# Designing a minibinder against a CpXC domain-containing protein

A tryptophan sits on a strand of our target, a CpXC domain-containing protein from a Chloroflexota bacterium, with a partly hydrophobic helix and several arginines nearby. Facing it is an 89-residue helical minibinder. All structures and outcomes here are computed predictions, and none comes from an assay.

Target sequence: MRRESTRVVCGFGHQFETSVYRSANVTRAPELRQAIVSGQFNLTICPVCANESYADVPFLYHDTETSLRVWVYPDRNRHAREEILAKIRRAAVIVNTVLPTDRSGPELIFGLDELRDLIA

Starting binder: SDIIDEIWIILNYLLFYFWERKDNKKNMKSVIKPVMKFLDFLEVILKKELKKAKGKGGKKEKKKIEKLLEMVFDMKEILAELEKEEKKK

Predicted structure:
């Protein structure tokens, strides 16, 4: 699974680089499903103060066994739900012209709590 | 920018649906060339956006675009290997 470097700010204002998943294929990497369930997914530890926090970045949750493909956006982005959904739907139309696709479940959810409820 | 965010969504969808197709043992031969052409199109857009970011001093935007270009190149390499495998059959 591919990780990307991103800059985060801890609860005390310290900035640091960390590696995060921007997609989680839990069929190919079942440990990511366990991490989501146990609260360890994209968890960061500040190197200055040891504060633990979720690196709250958008990512795609993907399970080919159930054909579930869900964009998980930060809860702070909930006010922009319709704008994000429009972008997701435009992208899905574009990709479908190149590679036929099927999906099940919701297109967009906010925060790991909703994801854990969905996959429980 | 909006277009960079949209391309990021598109590439992640393309990557997932590509792997879903491969994982479910569907025919890959018919999609190699269309996907390659689409990746070429995205590369042109991303290179244009990269030039804009260099001229405006946007280091964060530049880094995002470079990561997307890396995704495009990695996927092209996968497709080239799949095309070679299909020829050996």
């Amino acid at each position: 699974m591919r990780r990307e470097s991103t800059r985060v700010v801890c609860g005390f204002g310290h900035q640091f680089e960390t590696s995060v998943y921007r997609s989680a294929n839990v069929t190919r990497a079942p440990e990511l499903r366990q991490a989501i369930v146990s609260g360890q997914f994209n968890l960061t530890i500040c190197p200055v103060c040891a504060n633990e926090s979720y690196a709250d970045v958008p990512f795609l949750y993907h399970d080919t066994e159930t054909s579930l493909r869900v964009w998980v956006y930060p809860d702070r982005n909930r006010h922009a739900r319709e704008e994000i959904l429009a972008k997701i739907r435009r992208a899905a139309v574009i990709v479908n012209t190149v590679l036929p696709t099927d999906r099940s479940g919701p297109e967009l959810i906010f925060g790991l709590d909703e994801l854990r409820d969905l996959i429980a | 920018s909006d277009i960079i965010d949209e391309i990021w969504i598109i590439l992640n969808y393309l990557l997932f649906y590509f792997w879903e197709r491969k994982d479910n043992k569907k025919n890959m031969k018919s999609v190699i060339k269309p996907v390659m052409k689409f990746l070429d199109f995205l590369e042109v857009i991303l290179k244009k956006e990269l030039k804009k970011a260099k001229g405006k001093g946007g280091k964060k935007e530049k880094k995002k675009i470079e990561k997307l270009l890396e995704m495009v190149f990695d996927m092209k390499e996968i497709l080239a290997e799949l095309e070679k495998e299909e020829k050996k059959k």

The binder's first helix lies across that tryptophan, W71. Its second meets target I94, V98 and L99, and its third reaches target R2 and E4. Each design mutates the incumbent, the best binder so far.

1. The first mutation is N to S at position 12, where the binder's first helix rests on target W71. Computed against the incumbent, it is flat for binding and is not kept. Serine still touches W71, so a smaller polar side chain appears sufficient.

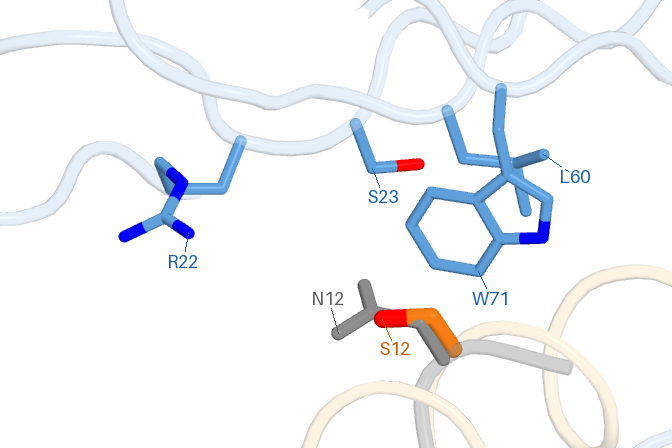
N to S at position 12, with the old side chain gray, the new one orange, and target R22, S23, L60 and W71 blue. Throughout, dashed lines are the polar contacts of just the one model drawn; the text follows the consensus of the predictions, so the two can differ.

2. This design combines L to F at position 14 with E to D at position 20. The leucine touches target L99, while the glutamate meets T64 and forms a salt bridge with R69. With both adopted, the binder is predicted to hold the target more loosely. Phenylalanine adds target V95 and V98, but aspartate shifts to N25. Its shorter reach or the ring's bulk could be responsible.

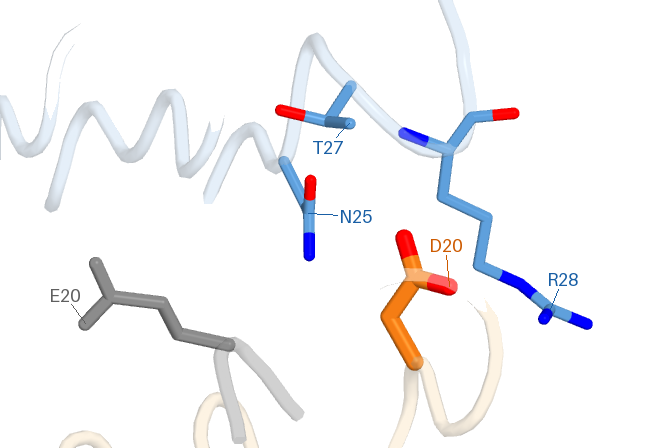
E to D at position 20, with the old binder overlaid on the new pose, near target N25, T27 and R28.

3. In the third helix, K to S at position 67 replaces a lysine lying against target E4. Once serine is introduced, the modelled binder becomes tighter, and this is the new incumbent. Serine hydrogen-bonds to E4, suggesting that a short donor suits this strand better than a long, flexible one.

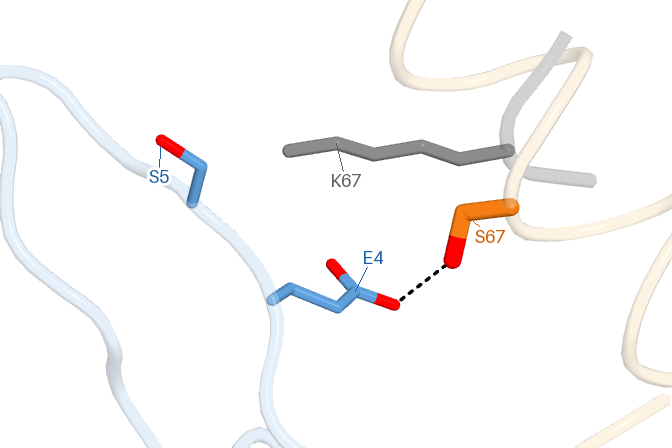
K to S at position 67, beside target E4 and S5.

4. Next come S to L at position 67 and D to I at position 74, whose old side chains bond to target E4 and pair with target R2, respectively. The predicted complex is far less tight than the incumbent's. Leucine only grazes target S5, and isoleucine R2. Losing two polar interactions is the likely cost.

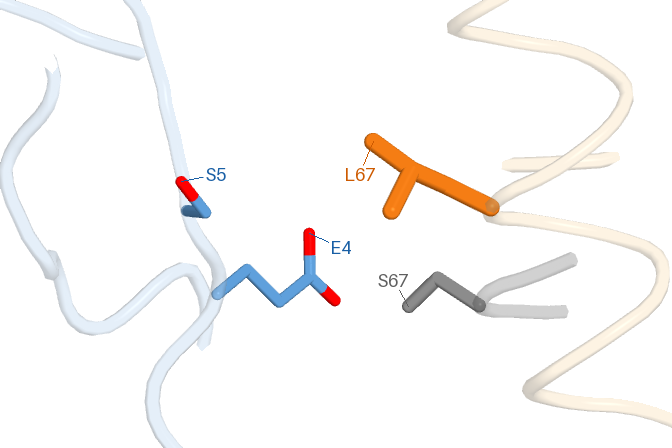
S to L at position 67, beside target E4 and S5.

5. Y to L at position 17 accompanies K to Q at position 63. The tyrosine touches target L99 and T101 and hydrogen-bonds to R69 and the D102 backbone; the lysine brushes target S5 and E17. The computed verdict is neutral for binding, so the incumbent stays. Leucine retains packing without the hydrogen bonds, while glutamine bonds to target E17 and the S5 backbone. Gain and loss may cancel.

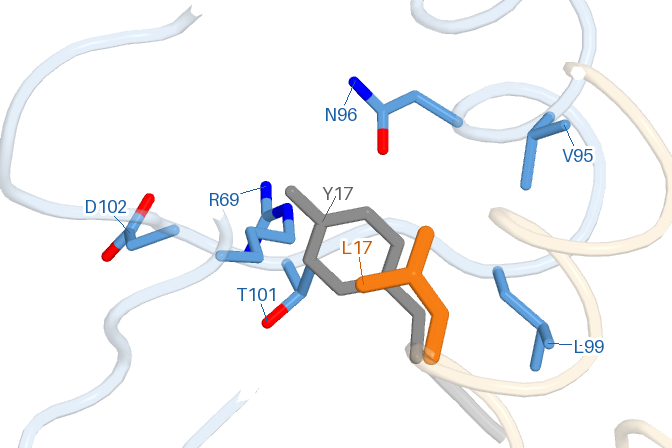
Y to L at position 17, among target R69, V95, L99, T101 and D102.

6. N to H at position 12, over target W71, comes with S to A at position 30, a second-helix site without a regular target partner. Predicted affinity decreases relative to the incumbent. Histidine adds target R22 and a hydrogen bond to E4, but binder F16 and Y17 lose their packing against target R69. The larger ring may shift the helix, though the alanine could also matter.

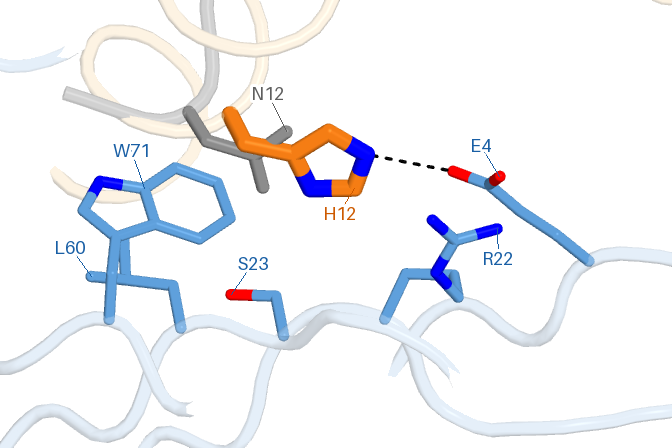
N to H at position 12, near target E4, R22 and W71.

7. K to R at position 26 changes a binder loop residue that skims target D102. Against the incumbent, the computed result is negative for binding. Arginine skims target P100 instead, and such faint contacts do not explain the drop.

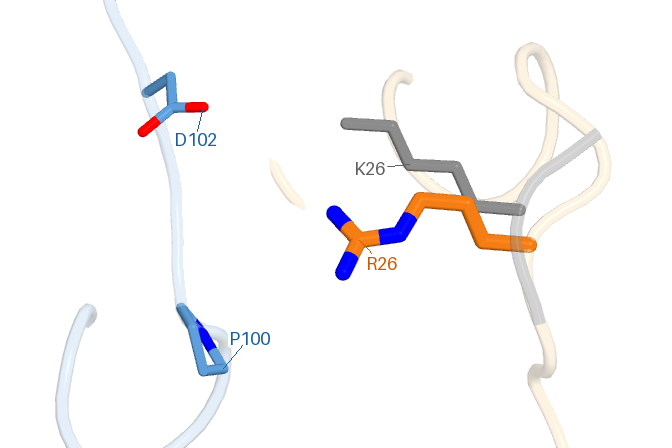
K to R at position 26, near target P100 and D102.

8. This design makes F to Y at position 16, against target H62 and R69, and I to Q at position 78, which has no lasting target contact. With the pair adopted, the binder is expected to bind more tightly and becomes the incumbent. Tyrosine keeps both neighbors and adds target T64. Its hydroxyl plausibly suits this polar edge, although the glutamine, still out of contact, may contribute.

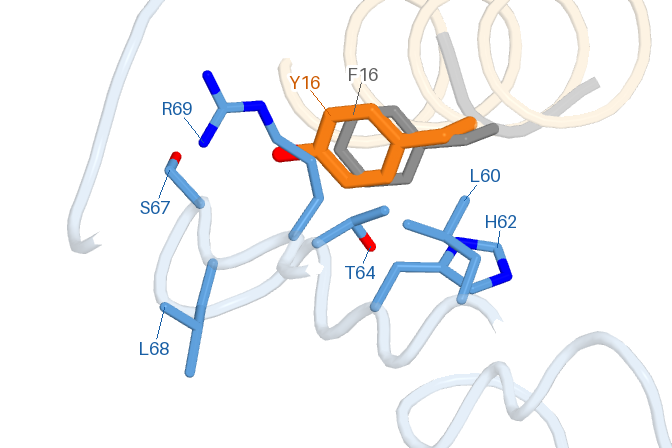
F to Y at position 16, among target H62, T64, L68 and R69.

9. W to D at position 19 replaces a ring lying on target R28, and K to L at position 63 replaces a lysine now without a stable partner. The modelled complex holds less tightly than the incumbent's. Yet aspartate forms a salt bridge with target R28 and a hydrogen bond to N25, and leucine meets target R7 and E17. Perhaps these exposed contacts cannot replace a broad aromatic face against arginine.

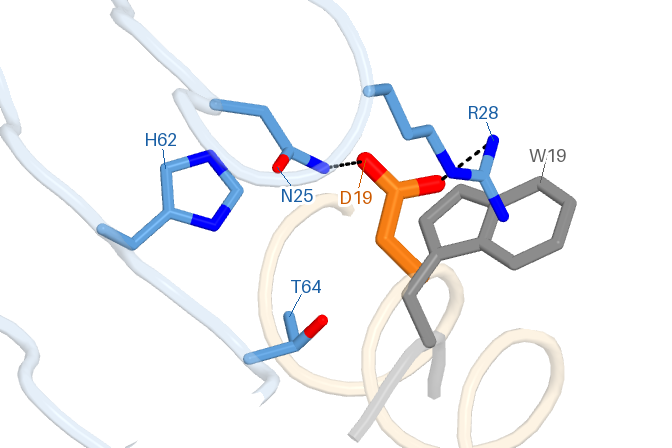
W to D at position 19, near target N25, R28, H62 and T64.

10. E to R at position 70 changes a third-helix residue paired with target R2. Once it is introduced, the binder is predicted to be weaker. Two positive charges now sit together, so repulsion in place of a salt bridge is the probable cause.

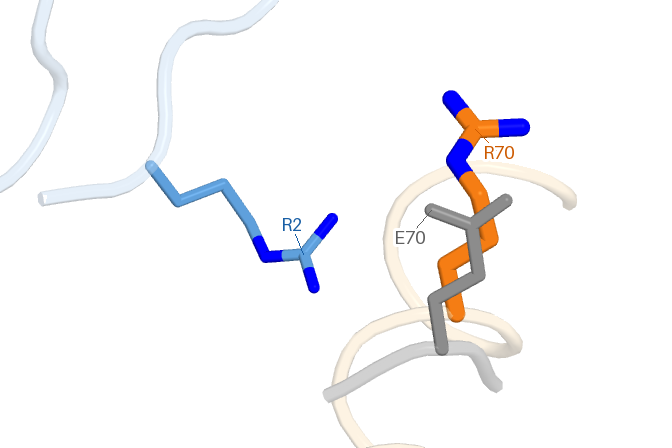
E to R at position 70, facing target R2.

11. K to E at position 63 reverses the charge of a side chain with no persistent target contact. The predicted verdict is neutral for binding, and the lysine stays. Glutamate finds no partner either, which presumably explains the indifference.

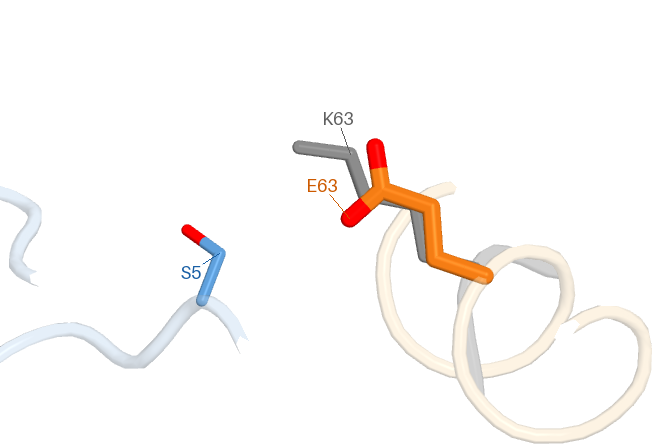
K to E at position 63, near target S5.

12. W to F at position 8 joins P to A at position 34. The tryptophan nestles against target R22, P58 and W71, and the proline grazes V98. Computed affinity falls sharply from the incumbent's. Alanine still grazes V98, but phenylalanine loses P58, and binder Y13 loses both its packing and its hydrogen bond with target W71. The smaller ring may unsettle this cluster, though removing proline could also reshape the second helix.

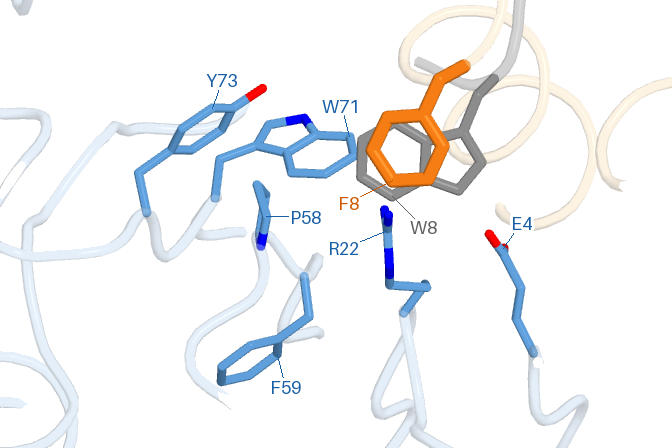
W to F at position 8, among target R22, P58, F59 and W71.

13. Here the mutations are K to A at position 60, with no regular target contact, and M to Q at position 71, which just reaches target R2. The computed comparison is positive for binding, and both enter the incumbent. Glutamine settles against R2, alanine stays out of contact, and binder W8 gains target F59. An amide may suit the arginine better, but either mutation could supply the gain.

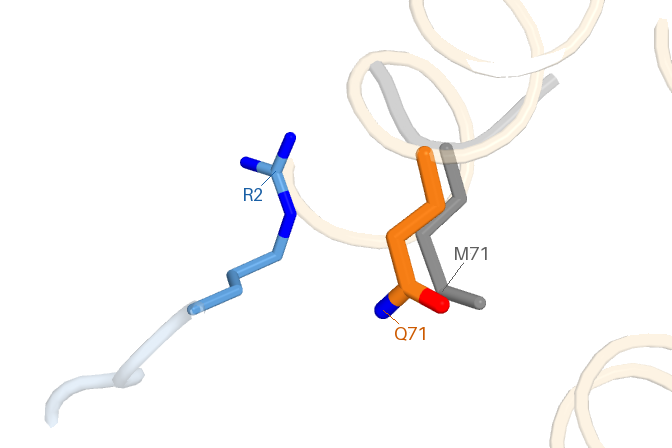
M to Q at position 71, facing target R2.

14. I to A at position 10, against target A91 and I94, is paired with K to R at position 22, which lacks a steady partner. With these adopted, the binder is predicted to bind more loosely. Alanine only brushes target A91 and V95, and the arginine remains unengaged. Reduced hydrophobic packing on the target helix seems the likelier cause.

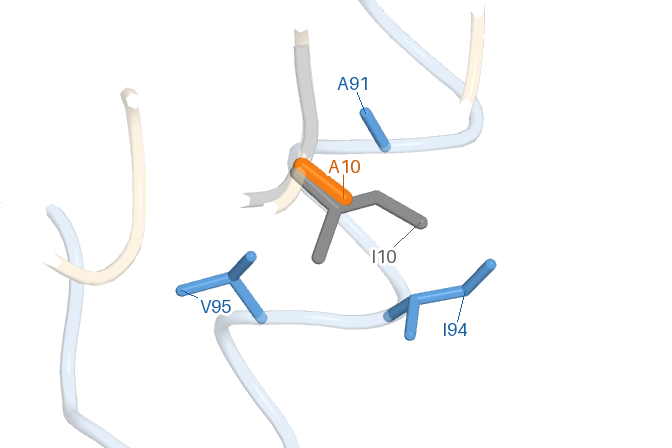
I to A at position 10, beside target A91, I94 and V95.

15. D to E at position 2 lengthens an acid that forms a salt bridge with target K87. The modelled binder becomes neither tighter nor weaker, leaving the incumbent in place. Glutamate hardly contacts K87, suggesting that this bridge at the helix tip contributes little.

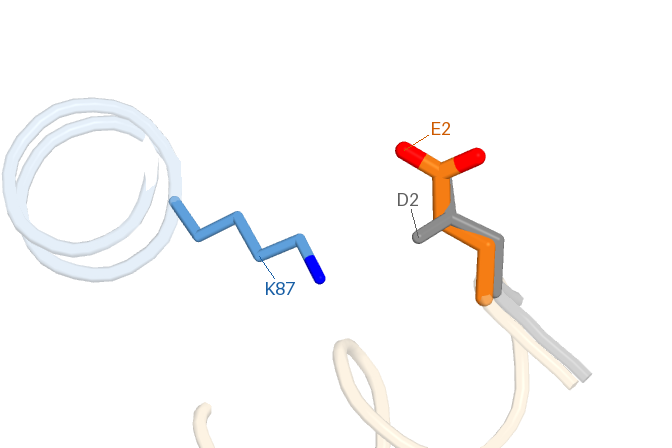
D to E at position 2, near target K87.

16. This design has N to H at position 12 and Y to F at position 17. The asparagine touches target L60 and W71; the tyrosine bonds to target R69 and the D102 backbone. The complex is computed to be less tight than the incumbent's. Histidine again bonds to target E4, while phenylalanine rests on R69 and T101 without either hydrogen bond. Both histidine designs fare worse, which makes it a suspect, but neither isolates it.

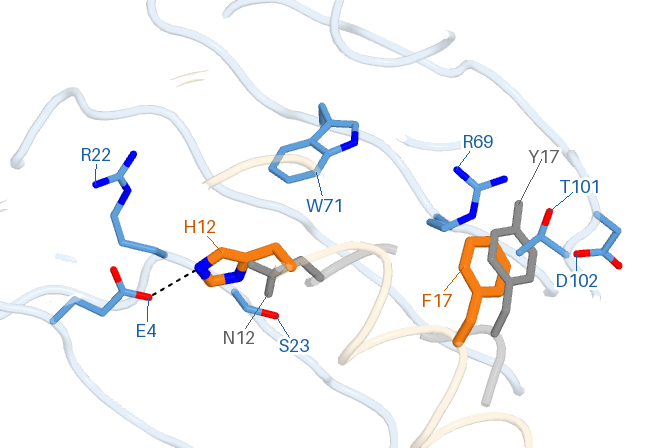
Y to F at position 17 and N to H at position 12, with target E4, R22, R69, W71, T101 and D102.

17. E to I at position 6 changes the first-helix partner of target R90. The prediction is destabilizing for binding. Isoleucine lies against target K87 and R90 but cannot complement their charges, so the lost salt bridge probably outweighs the packing.

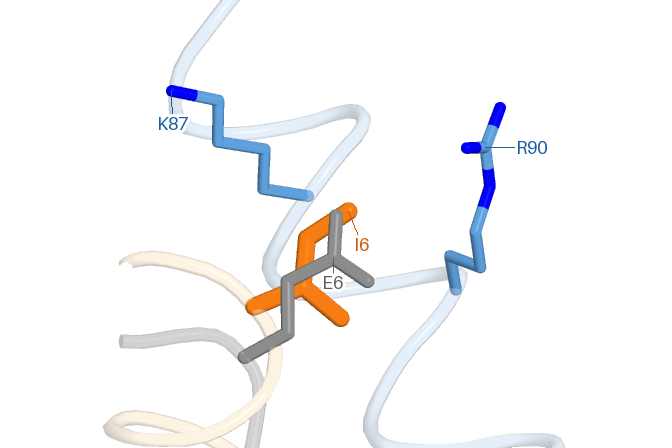
E to I at position 6, beside target K87 and R90.

18. Y to L at position 13 comes with F to A at position 18. The tyrosine hydrogen-bonds to target W71 amid R69, I88, A91 and A92, and the phenylalanine touches target L99. Predicted affinity drops steeply relative to the incumbent. Leucine gains target V95 but loses I88 and the hydrogen bond, and alanine no longer reaches L99. Both lost rings may matter.

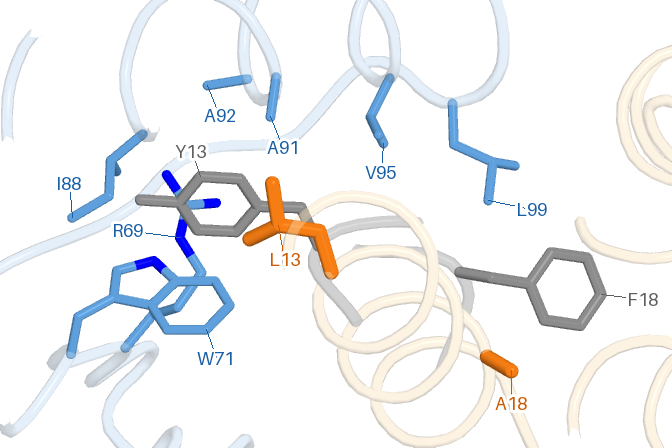
Y to L at position 13 and F to A at position 18, among target W71, I88, A91, V95 and L99.

The best binder overall is design 13, predicted to bind far better than the start. It carries F to Y at position 16, K to A at 60, K to S at 67, M to Q at 71 and I to Q at 78.

Final binder: SDIIDEIWIILNYLLYYFWERKDNKKNMKSVIKPVMKFLDFLEVILKKELKKAKGKGGKAEKKKIESLLEQVFDMKEQLAELEKEEKKK

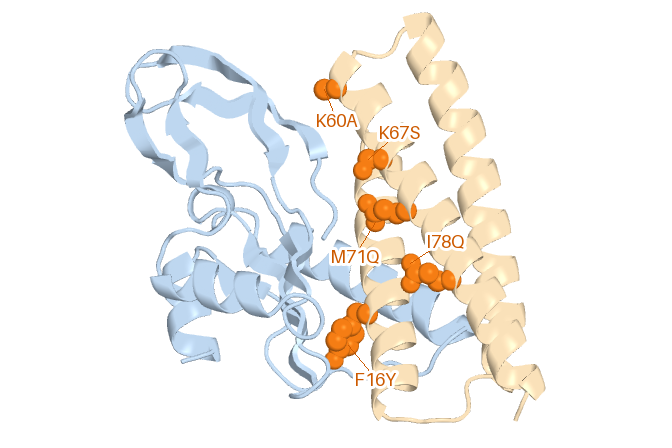
The final complex, with the target pale blue, the binder pale orange and side chains that differ from the start as orange spheres.

What does this target want? The predictions favor a first helix rich in aromatic residues: binder W8 and Y13 around target W71, binder Y16 and Y17 beside target R69, and binder W19 on target R28. Binder I10 and F18 supply hydrophobic bulk along the target helix and its following loop. Much of this evidence comes from paired mutations, so individual credit is tentative.

Around that core, the predictions favor polar partners: acids at binder positions 6, 70 and probably 74 for target R90 and R2, a small hydrogen-bond donor at 67 for target E4, and perhaps an amide at 71. Binder positions 2 and 63 tolerate some change, and 12 seems best kept small. The predictions argue against shrinking the central rings, trading arginine salt bridges for hydrophobic contact, and placing a positive charge beside target R2.